# Shaping a minibinder against a universal stress protein

A glutamate lies beside a proline at this site, placing a negative charge next to an exposed strand. The target is a universal stress protein from a Planctomycetota bacterium, and its partner is a 67-residue minibinder. Every structure and binding outcome here is a prediction from modelling, not a measurement.

Target sequence: MPASQIFLVALDGSDVSERAAEFAASRARQLEAKLILVHVIDWSGFEHLTLEEAAERHIQKEREIKAAEAQILEPMKARLSSGDLLLDIEARHGHPVETLVELAEEHGAHEVFVGRRGVGKLKALLLGSTSAGLAQVCPVPLTIVP

Starting binder: MTIDIEVRGRPVRLEPTRIGDNVRVVAFPSPNDEPVHVFNLKADGPGDELSEEQLEAIVAHIESTLQ

The predicted pose of the binder on its target:
């Protein structure tokens, strides 16, 4: 039986993103919601590639997906897999904010969770670039975990 | 313009900001180290005013996160 609610949480390997995932998992267990663990591989669009460059880039993209799954998403999924929690993982290339909004729409997510900051060091902003960007555009409730 | 409310005995500060046809509301529950909630709502009046329905929805959501 699919869950009645779907939550997304953004992971980037930082401690704060892992705390956000643990918070989201606790919420998902309480509400019998499905949780999708998402990592966005920050990727500017490429233009004007030769055929050889495009083929090489495609192979590299697949390697990056597998690395994100193995290094970030699967370890967190293993940590959270207790009880009856429905967990999926997804790694995707793109701009972090735009991609998270797209994923929330694609999956019909009811809430998005993000850590206050990521691995970056943008301390003058009080929020990381992903949390600040989502705060401006996220179409569903956004929870920013400290 | 801030709005101070209470949800299940906890103070919550709401900070609405008008952005075009939308109002972004940032909710700061107390005490420190609580998650911050953000809502991007369609504007339903002048400036950054929230309707009773919008405020009730925000309160209901925040209440659901407290346990």
């Amino acid at each position: 039986m699919p869950a009645s609610q779907i939550f997304l949480v953004a992971l980037d390997g930082s401690d704060v993103s892992e705390r956000a995932a643990e918070f989201a998992a606790s919420r998902a267990r309480q509400l019998e919601a499905k949780l999708i663990l998402v990592h966005v591989i920050d990727w500017s669009g490429f233009e004007h590639l030769t055929l050889e460059e495009a083929a090489e880039r495609h192979i590299q993209k697949e390697r990056e997906i597998k690395a994100a799954e193995a290094q970030i998403l699967e370890p967190m999924k293993a940590r959270l897999s207790s009880g009856d929690l429905l967990l999926d993982i997804e790694a995707r290339h793109g701009h972090p904010v735009e991609t998270l909004v797209e994923l929330a729409e694609e999956h019909g997510a009811h809430e998005v969770f993000v850590g206050r900051r990521g691995v970056g060091k943008l301390k003058a902003l009080l929020l990381g670039s992903t949390s600040a960007g989502l705060a401006q555009v996220c179409p569903v409730p956004l929870t920013i975990v400290p | 313009m801030t709005i101070d409310i209470e949800v299940r005995g906890r103070p919550v500060r709401l900070e609405p900001t008008r952005i075009g046809d939308n109002v972004r509301v940032v909710a700061f529950p107390s005490p420190n180290d609580e998650p911050v909630h953000v809502f991007n709502l369609k504007a339903d009046g002048p400036g950054d005013e929230l309707s009773e329905e919008q405020l009730e929805a925000i309160v209901a959501h925040i209440e659901s996160t407290l346990q």

The binder's fourth strand pairs with the target's L142–I144 strand, while its helix meets the target's R27 and that glutamate, E111. Mutations are always in the binder. Each mutant is compared with the parent, the best design so far, which stays unless replaced.

## The paired strands and their flanks

Binder E34 grazes target P146, and binder N40 hydrogen-bonds to the backbone of target A135 and C138. Is E34→F with N40→I a favourable change?

No, it is predicted to be unfavourable, and no reliable pose emerges. Isoleucine cannot make asparagine's side-chain hydrogen bonds, a likely cost, though E34→F may contribute.

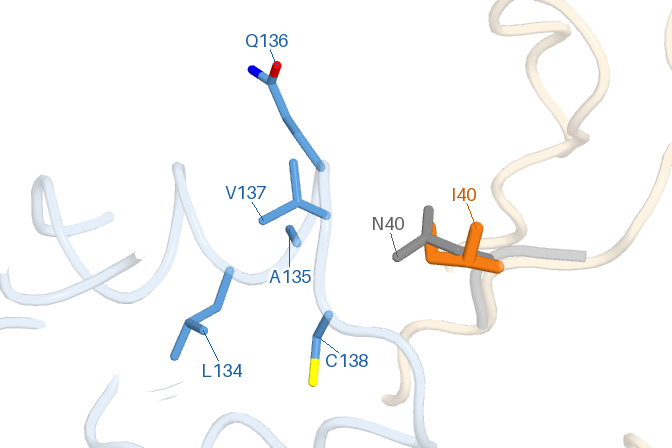
N40→I laid onto the parent's pose near target A135 and C138, with the old side chain gray, the new one orange and the target's residues blue. These views use one predicted model apiece and draw its polar contacts as dashes; the text goes by what most predictions agree on, which may be fewer bonds.

Binder V36 pairs its backbone with target I144, while E34 skims P146. Does V36→A with E34→D help or hurt?

It hurts in the prediction, leaving the placement uncertain. Alanine favours strands less than valine and might loosen the pairing, but the two effects cannot be separated.

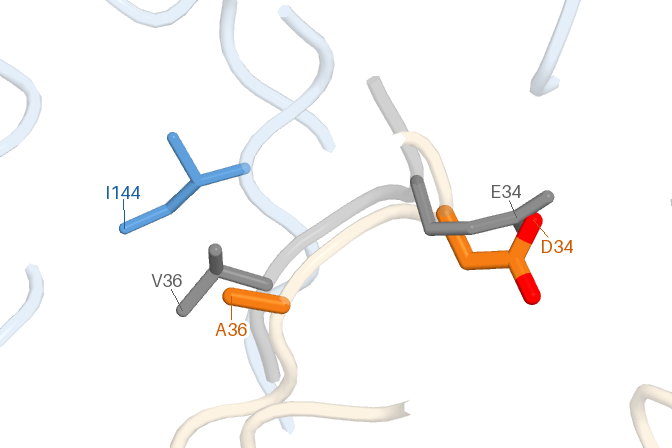
V36→A and E34→D, with target I144.

V36→I alone enlarges the residue paired with target I144. Is this mutant better, worse or tied?

It is computed to be worse, with no dependable pose. Isoleucine suits strands and retains the same backbone groups, so the contacts offer no explanation.

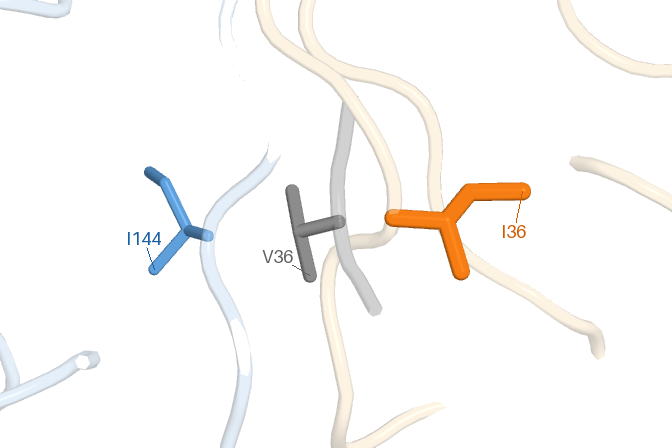
V36→I laid onto the parent's pose beside target I144.

Binder R24 brushes target A135 and Q136, and E34 brushes P146. Would R24→V with E34→Q enhance affinity, reduce it or be neutral?

The prediction is roughly neutral, so the parent stays. V24 skims A135 and Q34 skims P146. Binder N40 trades its A135 and C138 bonds for the backbone of Q136, and binder P35 loses its packing on target T143, apparently at little net cost.

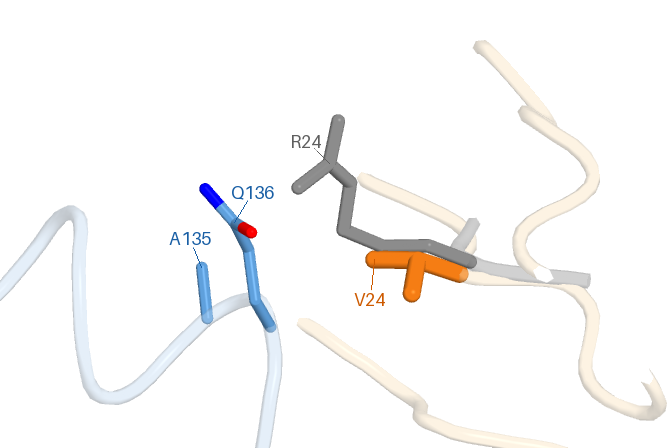
R24→V beside target A135 and Q136.

## Around the target's E111 and T143

Binder H61 hydrogen-bonds to target E111 and rests against both E111 and P141. Does H61→F give the target a stronger partner?

No, a weaker one is predicted, and its pose is unresolved. Phenylalanine cannot keep the hydrogen bond, and this parent may be unable to compensate.

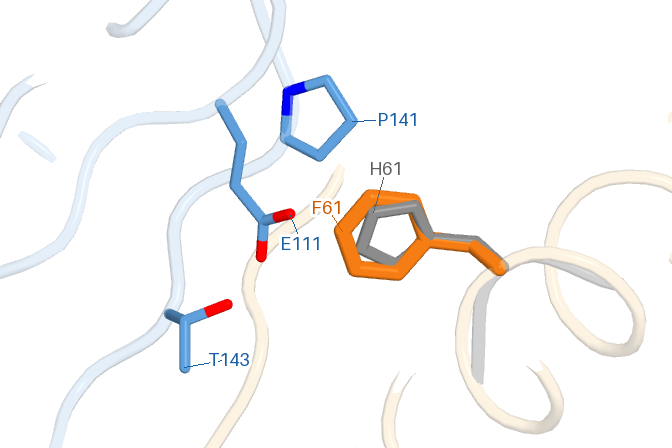
H61→F laid onto the parent's pose near target E111, P141 and T143.

Binder H37 hydrogen-bonds to and lies against target T143, while binder T65 leans on target R27. Does H37→Y with T65→A weaken binding?

No, predicted binding strengthens, and this mutant becomes the parent. Y37 packs on T143 without the hydrogen bond, A65 only grazes R27, and binder P35 comes off T143. A broader ring or a more helix-friendly alanine could be responsible.

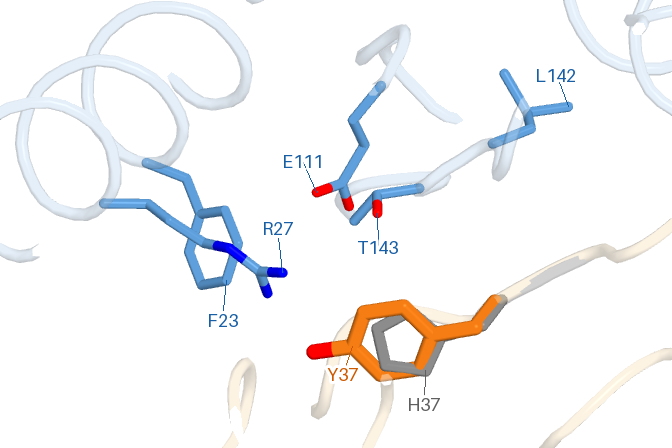
H37→Y among target F23, R27, E111 and T143.

Is R24→L favourable, given the arginine's faint contact with target A135 and Q136?

No, the prediction is unfavourable. L24 skims target L122 and A135, and binder N40 again switches from A135 and C138 to Q136. That switch also accompanied the neutral valine mutant, so it does not by itself explain the loss.

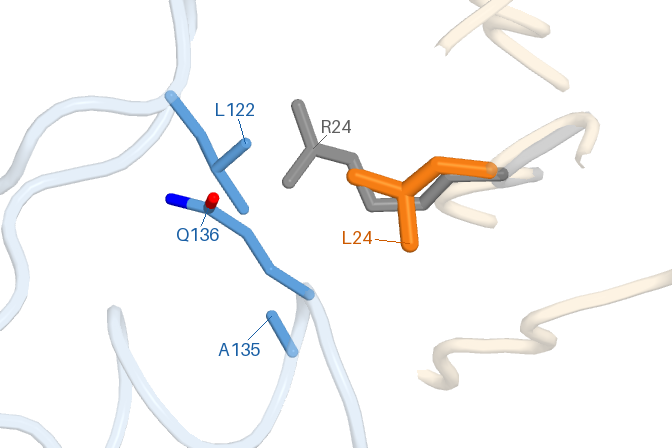
R24→L near target L122, A135 and Q136.

Binder Y37 lies against target T143. Does going back with Y37→H, while keeping A65, help or hurt?

It is predicted to hurt, although the hydrogen bond to T143 returns, as does P35's packing there. This isolates position 37: tyrosine is preferred, probably because its larger ring covers the surface better.

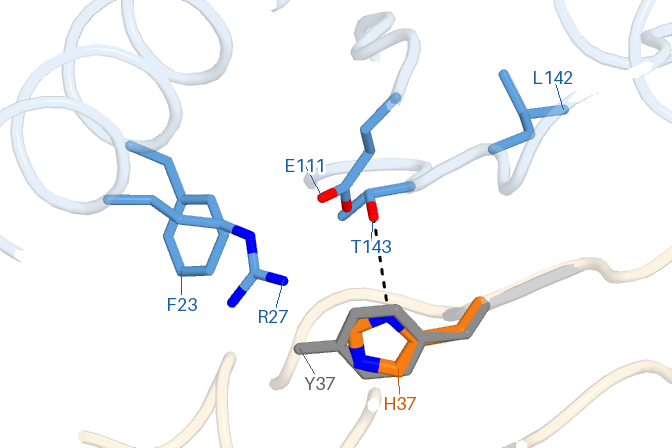
Y37→H among target F23, R27, E111 and T143.

## The ends of the binding strand and the helix

N40→G removes the side chain at the position that bonds to the backbone of target A135 and C138. Is the mutant better, worse or tied?

It is computed to be far worse, without a credible pose. Glycine, like isoleucine earlier, lacks the amide, suggesting that these hydrogen bonds help anchor the strand. Added flexibility may also matter.

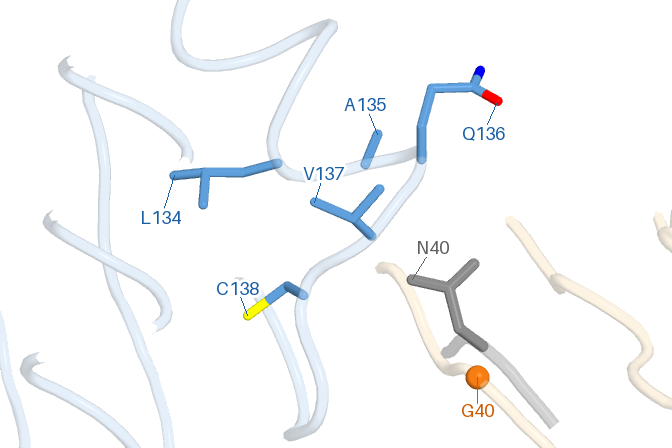
N40→G beside target L134 through C138.

Binder D33 just reaches target P146, and binder A65 just reaches target R27. Is D33→S with A65→V affinity-enhancing, affinity-reducing or neutral?

It is predicted to reduce affinity sharply, and no clear pose forms. Valine suits helices less than alanine, but the similarly branched threonine allowed a pose at the start, so losing the aspartate could matter too.

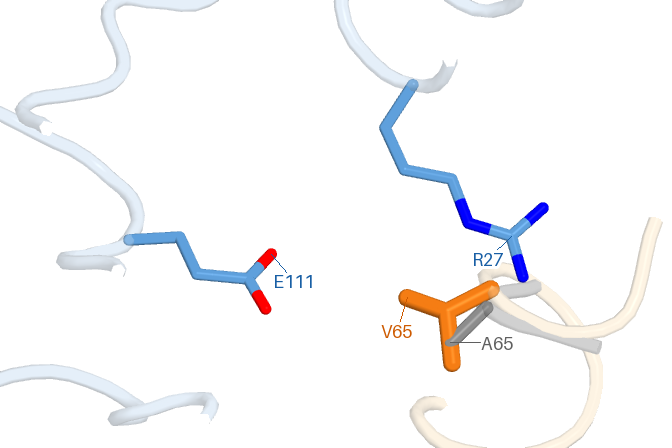
A65→V near target R27 and E111.

Binder N32 sits in a loop without lasting target contact. Does N32→P make a stronger partner?

Yes, a stronger one is predicted, and it becomes the parent. P32 makes no lasting contact either. Proline restricts the backbone, so it may steady the loop leading into the binding strand.

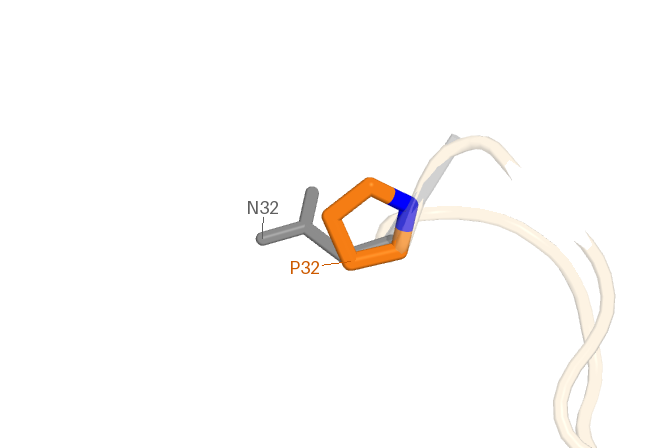
N32→P, with no target residue close enough to draw.

Binder E34 still grazes target P146, and H61 still bonds to E111 and rests on E111 and P141. Does E34→L with H61→F weaken binding?

No, modelled binding is stronger, and both mutations carry forward. L34 grazes P146, while F61 packs on E111 and P141 without a hydrogen bond. H61→F alone lost ground in the starting design, so either L34 supplies the gain or the changed background lets the ring settle.

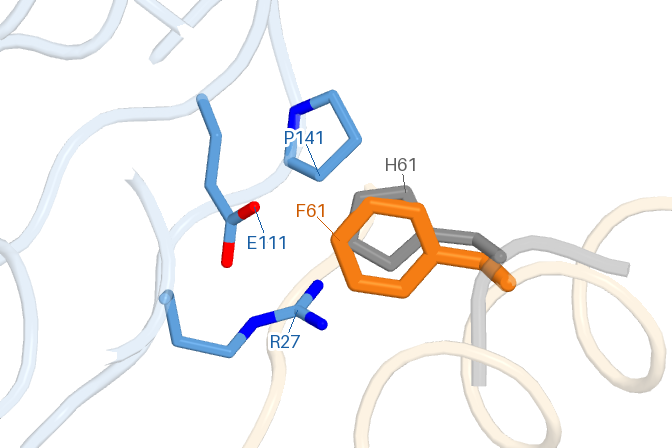
H61→F near target R27, E111 and P141.

## Across the strand and helix faces

Binder V38 packs on target A135 and L142 and pairs with L142's backbone. Binder S64 makes a backbone hydrogen bond to target R27. Is V38→F with S64→Q favourable?

No, it is predicted to be very unfavourable. F38 keeps valine's contacts and adds target I144. Q64 rests on target L31, and the backbone bond to R27 passes to binder A65. The bulkier side chains may strain the fit, though neither can be singled out.

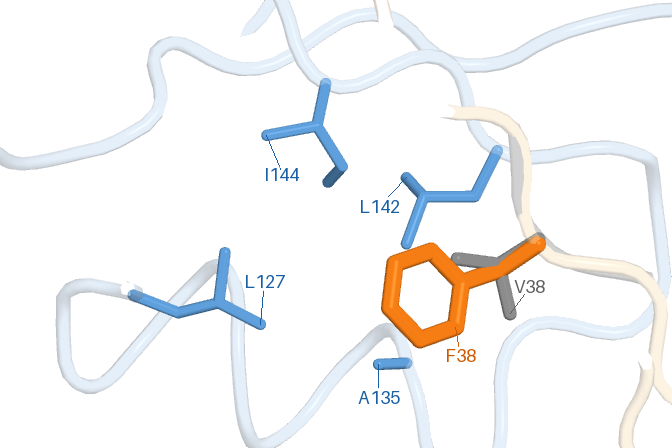
V38→F among target L127, A135, L142 and I144.

Binder V36 still pairs with target I144. Does V36→I help or hurt in this parent?

Neither, by prediction, so valine stays. I36 keeps the pairing and adds packing on I144. Isoleucine cost something earlier and gains nothing now, suggesting that its tolerance depends on the surrounding design.

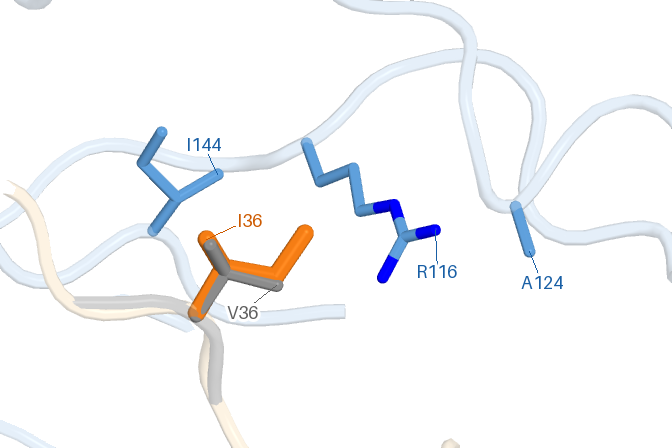
V36→I near target R116, A124 and I144.

Binder R24 skims target A135 and Q136, and F61 lies on target E111 and P141. Is R24→L with F61→Y better, worse or tied?

It is computed to be far worse, with no trustworthy pose. R24→L was already unfavourable alone. Tyrosine's hydroxyl may be awkward to accommodate, but its share is unknown.

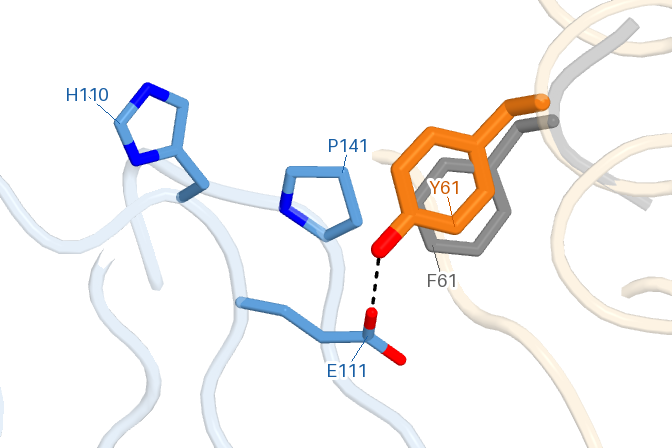
F61→Y near target H110, E111 and P141.

Binder D33 and A65 lightly touch target P146 and R27, respectively. Would D33→K with A65→I enhance affinity, reduce it or be neutral?

Predicted affinity falls steeply, and the placement becomes uncertain. As in the serine and valine pair, the loop loses its aspartate while the helix gains a branched side chain. Either could be the cause.

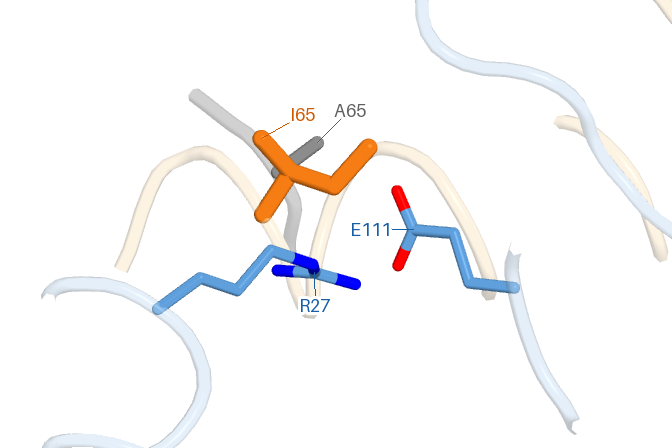
A65→I near target R27 and E111.

Binder E49 lies in a loop with no persistent target contact. Does E49→R give the target a stronger partner?

No, an about equivalent one is predicted, and the parent stays. R49 also makes no persistent contact, which probably explains why reversing the charge matters so little.

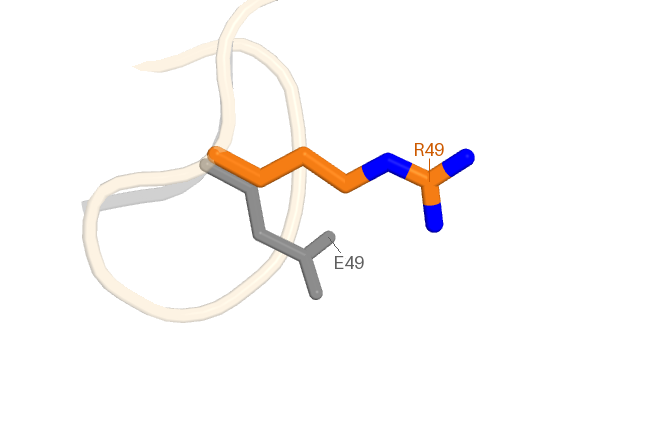
E49→R, with no target residue close enough to draw.

## The whole interface

The best design carries N32→P, E34→L, H37→Y, H61→F and T65→A. It is predicted to bind far better than the start, with a confidently modelled interface.

Final binder: MTIDIEVRGRPVRLEPTRIGDNVRVVAFPSPPDLPVYVFNLKADGPGDELSEEQLEAIVAFIESALQ

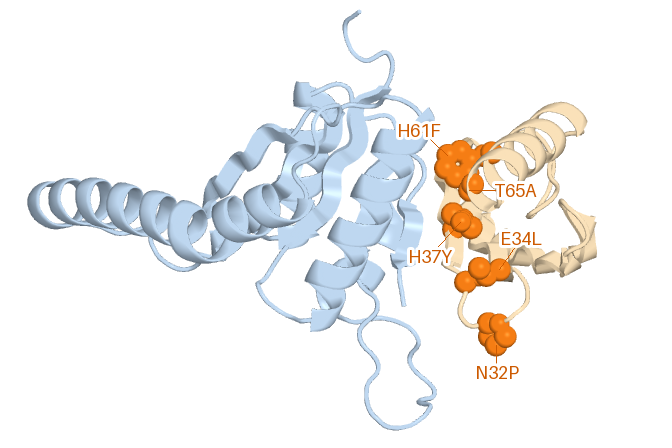
The final complex, with the target pale blue, the binder pale orange and the side chains that differ from the start as orange spheres.

The predictions favour a binder strand that pairs with target I144 and L142 through V36 and V38, with valine sufficient at both. Around it, binder P35 packs on target F23 and T143, Y37 on T143, and F39 on P141. Tyrosine is preferred to histidine at 37, and the amide of N40 appears to anchor the strand to the backbone of target A135 and C138.

On the helix, the favoured design places F61 against target E111 and P141, a choice supported only alongside L34 and the earlier gains. It keeps small residues at 64 and 65, with S64 bonding to target R27. Proline is favoured at binder position 32, despite making no steady contact.

The predictions argue against removing N40's amide or placing leucine at 24. They also disfavour enlarging 38 and 64 together, or replacing D33 while putting a branched side chain at 65. Extra contacts alone do not ensure a better predicted binder.